# Editing a nanobody against TnpV

Target, the TnpV protein: MTDQKLIAGIFNDFLGLYTGKIQTGIRPLIEKYKNHPMLMGLLSNLDEAAKIQAPKAMKEIYSFYKEYRGRDLEDADWKELTEKARQISAGWEENEWVRRIVLEMISLLDPDDAERRRIALEVEKEMEAAEQKMNAA

Starting nanobody (both chains numbered sequentially): QVQLQESGGGLVQPGGSLRLSCAASGSISNALIMGWYRQAPGKQREPVAISTRGGATNYAEPVKGRFTISRDNAQNKVYLQMNSLKPEDTAVYYCWLVFYDADRPSWGQGTQVTVSS

Structure prediction before any mutation:
Amino acid sequence: MTDQKLIAGIFNDFLGLYTGKIQTGIRPLIEKYKNHPMLMGLLSNLDEAAKIQAPKAMKEIYSFYKEYRGRDLEDADWKELTEKARQISAGWEENEWVRRIVLEMISLLDPDDAERRRIALEVEKEMEAAEQKMNAA
Amino acid sequence: QVQLQESGGGLVQPGGSLRLSCAASGSISNALIMGWYRQAPGKQREPVAISTRGGATNYAEPVKGRFTISRDNAQNKVYLQMNSLKPEDTAVYYCWLVFYDADRPSWGQGTQVTVSS
Repeated sequence: MTDQKLIAGIFNDFLGLYTGKIQTGIRPLIEKYKNHPMLMGLLSNLDEAAKIQAPKAMKEIYSFYKEYRGRDLEDADWKELTEKARQISAGWEENEWVRRIVLEMISLLDPDDAERRRIALEVEKEMEAAEQKMNAA
Repeated sequence: QVQLQESGGGLVQPGGSLRLSCAASGSISNALIMGWYRQAPGKQREPVAISTRGGATNYAEPVKGRFTISRDNAQNKVYLQMNSLKPEDTAVYYCWLVFYDADRPSWGQGTQVTVSS
């Protein structure tokens, strides 16, 4: 599955859950996407999401991702990308949910951040398994 | 599974008010999202209002300023106060809840609201 298809799926499933248009709950979505950092980000602060028109913000953020995904990003591209990310955040009055999602998108576009996130996810899974063993004892 | 039952619907004149109630069979304090949908004849079900566990609210544009969602965790109820009702608000109203640890949202069976002279 391409990264674009994965991100589109996460966004569509979150919007469906958030607006009540799908019958799937939160736990099955987390399992489906294997705790993907984008999904966890979308779920992380629903109180902030409710303060704005979240579907409109998500469309804008997804368009930002589509513009840069799959490109070989040079220094000039990163400068442009960073300025557009700042403009999105400012346009939503620095809403913390929007800022979190924009930062997750930037991380997905940065190959070094993708590897760090993969390692962190592996560590998190090991810690959860250890906690489950202790609670079951 | 938490079961939901709506009440408080009925026939009301334009400009009138109704308060819908959604009684849950169990605790709602851990619901992450709670809300109201409506379905008018011949139309698809549409969101009306949501409330989050932290108490933030969001409303569909046609009802903003006229409808207020609220909840009572002690009585396991969710409410929709509907003021300044219009014929366009005629629909079956459904409550729904989303829990972190449930496989699907909980839905009520609906209550009819009719706004007519």

All structures and binding outcomes here are computational predictions, and none has been measured.

1. What does T52→I/N58→V/P105→T, spanning CDR2 and CDR3, do to the starting design? It is predicted to weaken binding greatly, and the start remains the incumbent, our best design so far. Binder T52 hydrogen-bonds to target D47, N58 to the backbone of target A50 and I52, and P105 rests against target Q23. Isoleucine and valine cannot make those side-chain bonds, a plausible cost, but the variant has no reliable pose and no edit is isolated.

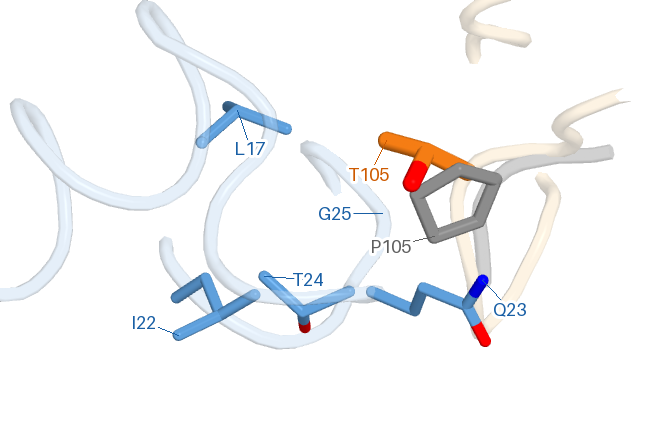
P105→T near target Q23 and T24, with the old side chain gray, the new one orange and target residues blue. These views use one predicted model apiece and draw its polar contacts as dashes; only those that persist from model to model count as bonds in the text.

2. How does W96→H in CDR3 fare? Predicted affinity is about the same, so the incumbent stays. Tryptophan lies against target Y18, T19 and G20, whereas the smaller histidine only grazes L17 and G20. Binder Y37 loses hydrogen bonds to the backbone of target G20 and K21, while D101 gains a salt bridge to target R27, perhaps offsetting the losses.

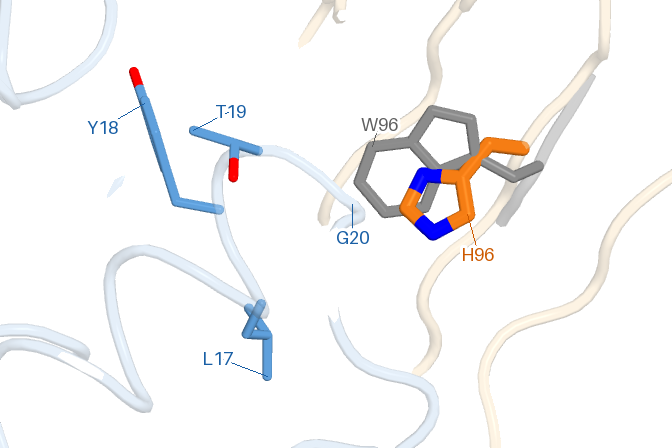
W96→H beside target L17, Y18, T19 and G20.

3. What follows from D103→T, further along CDR3? The variant is expected to be a stronger binder and becomes the incumbent. Threonine keeps the backbone hydrogen bond with target G25 but gives up aspartate's salt bridge to R27 and contact with P28. Elsewhere, binder N58 and Y59 gain hydrogen bonds to target Q53 and V98 meets target L17, though Y37 loses contacts. The benefit may come from this wider resettling.

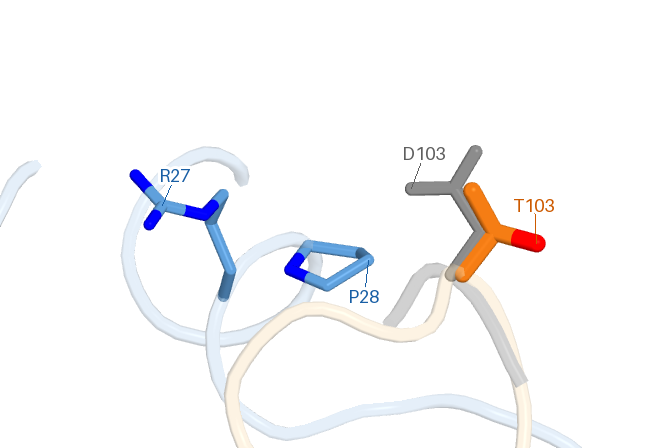
D103→T with target R27 and P28.

4. And if the next step is Y100→E, also in CDR3? Predicted affinity is lower, and the edit is dropped. Tyrosine lies against target I26 and R27 and shares a backbone hydrogen bond with R27, while glutamate merely brushes I26. Binder R104 also lets go of target Q23. In this design, the ring may help seat the loop.

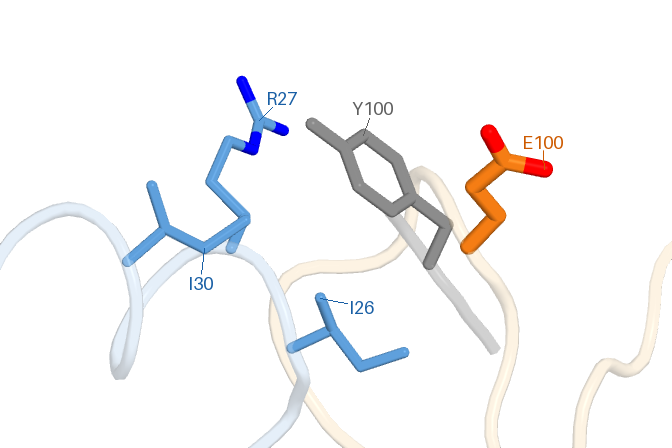
Y100→E near target I26, R27 and I30.

5. What about G55→P in CDR2? This is expected to be a much weaker binder, so glycine stays. It hardly touches target D47, and the variant cannot be placed with confidence, so contacts explain little. Proline's restricted backbone may be a poor fit for this turn.

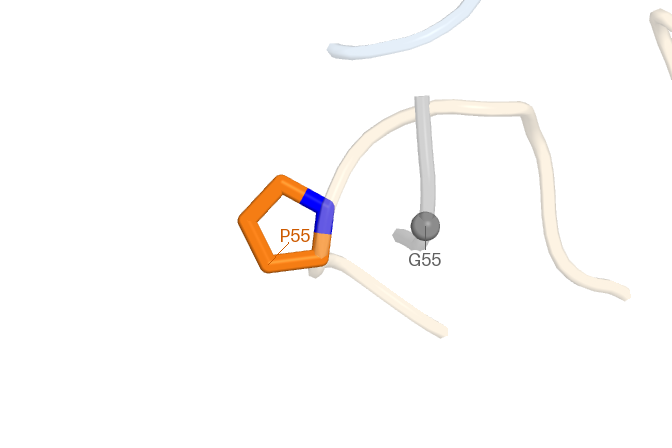
G55→P, with no target residue near enough to be drawn.

6. Where does P105→A in CDR3 leave us? Predicted binding is essentially unchanged, and the incumbent stands. Proline sits against target Q23 and T24, whereas alanine only skims Q23. Binder A102 meanwhile settles against target P28, which may compensate.

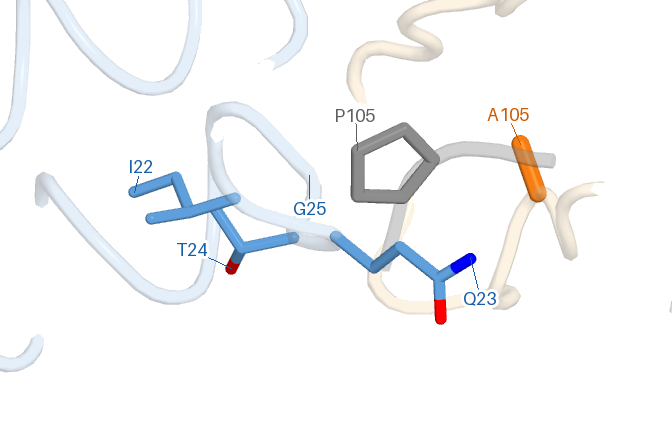
P105→A alongside target I22, Q23, T24 and G25.

7. What happens with G55→R/W96→S/T103→F, across CDR2 and CDR3? Predicted affinity is far lower, and none of the edits is kept. In the incumbent, G55 grazes target D47, W96 covers target T19 and G20, and T103 pairs backbones with target G25. The variant has no dependable pose. Lost aromatic surface at 96 or added bulk at the other sites could be responsible, but this step cannot separate them.

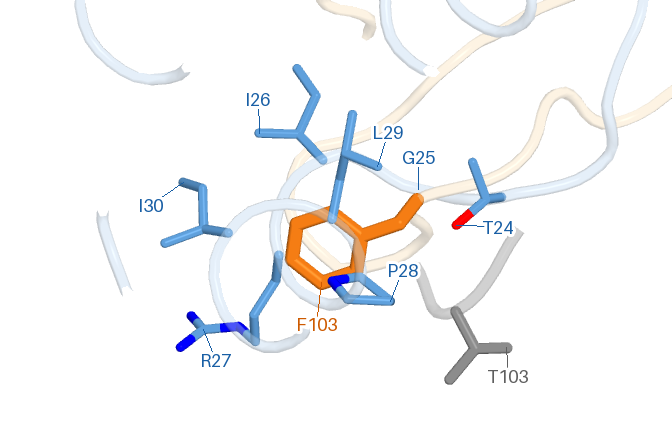
T103→F laid onto the earlier design's pose, with target T24 through I30.

8. What does L32→F bring to CDR1? It is predicted to strengthen binding and is carried forward. Both side chains lie against target I26, and the broader ring may cover that hydrophobic residue better. The contacts alone do not show why it helps, since none is added and binder R104 loses its hydrogen bond to target Q23.

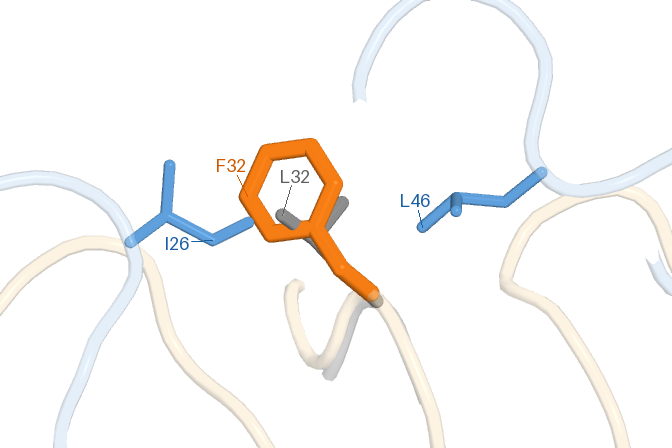
L32→F with target I26 and L46.

9. How does Y100→E behave with F32 in place? Again the variant is expected to be a weaker binder, and it is set aside. Tyrosine's close contacts and backbone hydrogen bonds with target I26 and R27 give way to glancing touches. Binder F99 loses its backbone bond to target I26, and more distant contacts with target Y18 and D47 go too, suggesting that the disturbance spreads.

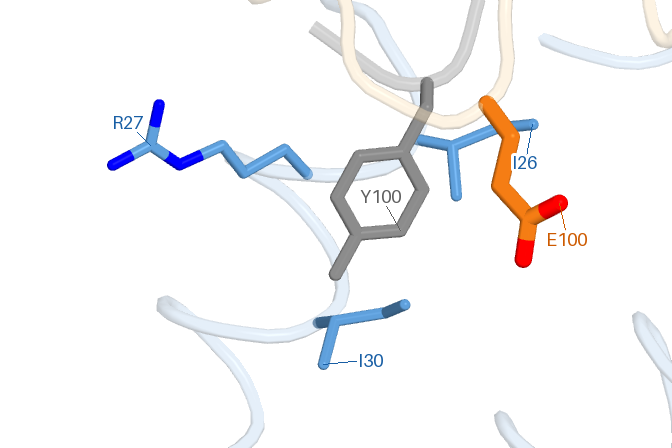
Y100→E beside target I26, R27 and I30.

10. What is the effect of I33→Y in CDR1? It is predicted to weaken binding sharply, so isoleucine remains. That side chain nestles against target Y18 and L46, while the tyrosine variant finds no convincing placement. A longer, hydroxyl-tipped ring may not fit this largely hydrophobic spot.

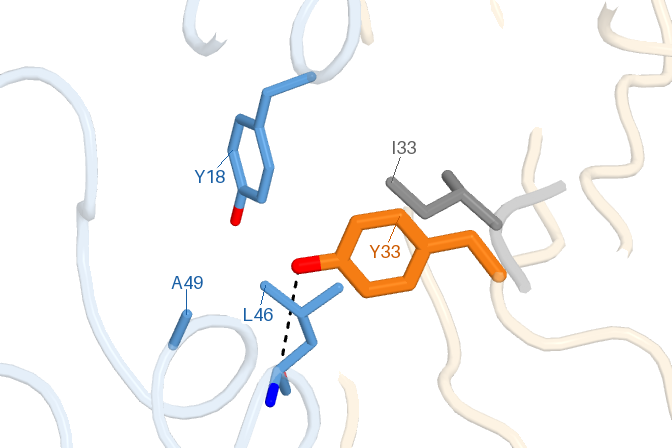
I33→Y near target Y18, L46 and A49.

11. What comes of D101→W in CDR3? Predicted affinity is much lower, and the incumbent holds. Aspartate forms a salt bridge with target R27, whereas tryptophan keeps no consistent contact with the target. A bulky, neutral ring appears to be a poor substitute for an acid beside this arginine.

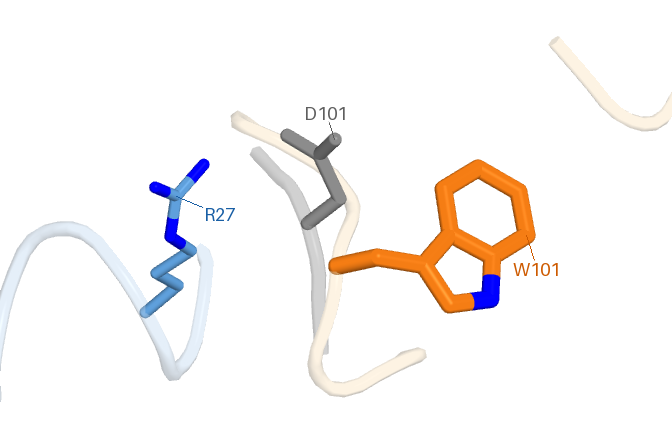
D101→W with target R27.

12. And the neighbouring edit, A102→S? The result is expected to be a far weaker binder and is discarded. Alanine lightly touches target T24, G25 and P28, and serine still brushes the last two, which hardly explains so large a drop. Backbone hydrogen bonds from binder F99 to target I26 and from G54 to target D47 disappear, so the pose may shift.

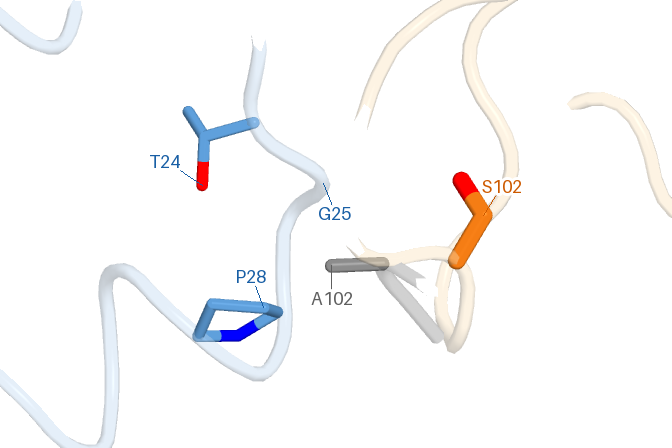
A102→S beside target T24, G25 and P28.

13. How do A56→F/W96→Y/P105→A, in CDR2 and CDR3, act together? They are predicted to strengthen binding, giving a new incumbent. F56 keeps alanine's contact with target D47 and reaches K51. Y96 retains tryptophan's contacts with target T19 and G20, and also lies against Y18 and hydrogen-bonds to its backbone. Where proline grazed target Q23, A105 makes a backbone hydrogen bond to it, perhaps using the amide hydrogen that proline lacks. P105→A alone made little difference earlier, and no single edit can take the credit.

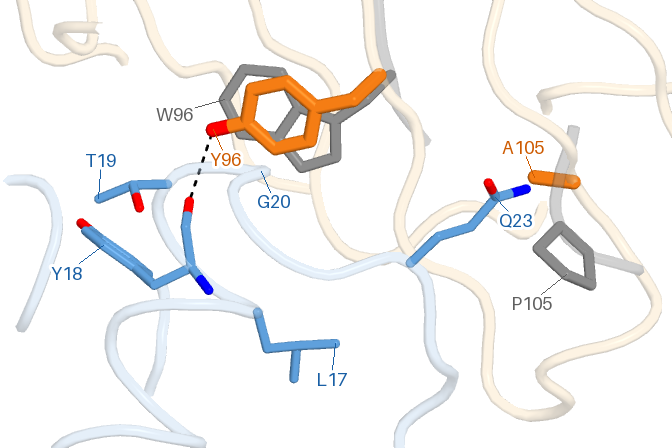
W96→Y/P105→A with target L17 through G20 and Q23.

14. What does D101→W do in this new setting? Predicted affinity is again far lower, so aspartate stays. The salt bridge to target R27 is replaced by a faint touch on target N135, and binder Y96 trades its close contact with target Y18 for a hydrogen bond to the T19 backbone. The repeat supports the inference that tryptophan does not suit this position.

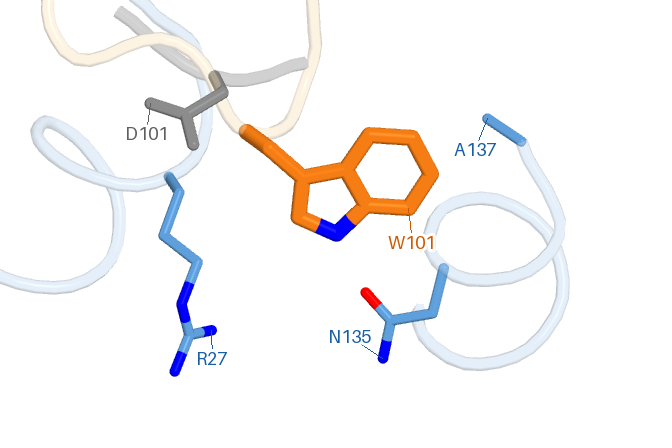
D101→W with target R27, N135 and A137.

15. What should we expect from Y100→E/A102→S/R104→A, all in CDR3? Predicted affinity is higher, and all three edits join the incumbent. E100 gives up tyrosine's packing but keeps the backbone hydrogen bonds with target I26 and R27. S102 skims target Q23, T24 and G25 where alanine rested on T24, and A104 brushes Q23 where arginine had no stable partner. Binder T103 gains a backbone bond with target T24. The first two edits each hurt alone in earlier designs, so removing the arginine, or the edits of step 13, may let the loop settle differently.

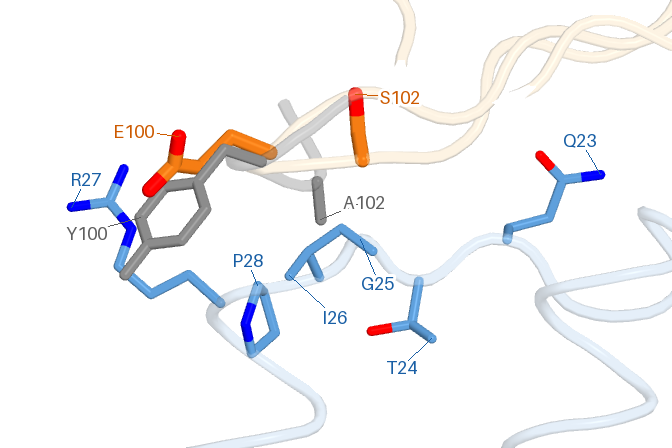
Y100→E/A102→S along target Q23 through P28.

16. What changes with G54→N/T57→S/D101→E, in CDR2 and CDR3? The variant is expected to bind about equally well, and the incumbent is retained. N54 lies against and hydrogen-bonds to target D47, replacing glycine's backbone bond, while S57, like threonine, only grazes target A50. E101 stays against target R27 without the salt bridge. Either a nearby acid is enough, or gains and losses cancel.

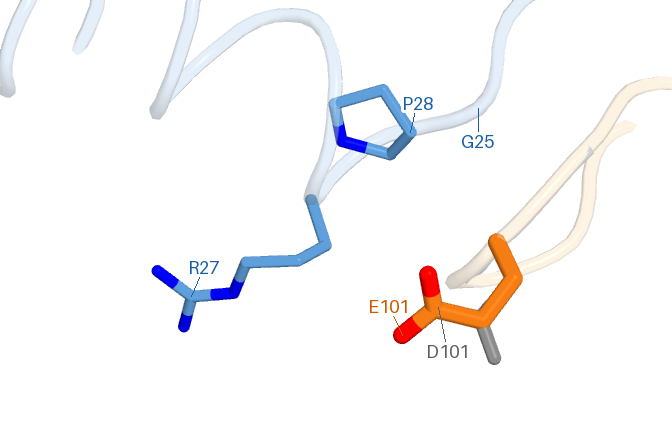
D101→E near target G25, R27 and P28.

The best design overall comes from step 15 and carries L32→F/A56→F/W96→Y/Y100→E/A102→S/D103→T/R104→A/P105→A. Its interface is modelled with confidence, and it is expected to be a much stronger binder than the start.

Final sequence: QVQLQESGGGLVQPGGSLRLSCAASGSISNAFIMGWYRQAPGKQREPVAISTRGGFTNYAEPVKGRFTISRDNAQNKVYLQMNSLKPEDTAVYYCYLVFEDSTAASWGQGTQVTVSS

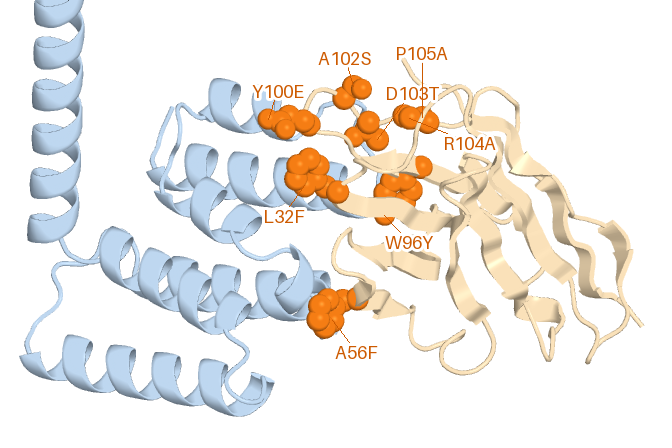
The final complex, with the target pale blue, the binder pale orange and side chains that differ from the start as orange spheres.

So what does TnpV want from a binder? The predictions favor a CDR3 that pairs its backbone, at 99, 100 and 103, with the target stretch from Q23 to R27, and holds an acid at 101 beside R27. They favor hydrophobic cover for target L17, Y18, I26 and L46, supplied by an aromatic ring at binder 32 and aliphatic side chains at 33, 50 and 98. In CDR2, the favored design keeps polar T52 and N58 for hydrogen bonds to target D47 and the A50 to Q53 region. Aromatics at binder 56 and 96 are favored as part of a combination.

The predictions argue against proline at binder 55, tyrosine at 33 and tryptophan at 101, and less certainly against stripping the polar groups from 52 and 58. Glutamate at 100 and serine at 102 are disfavored as lone edits yet belong to the best design, so CDR3 side chains are best judged together with their neighbours.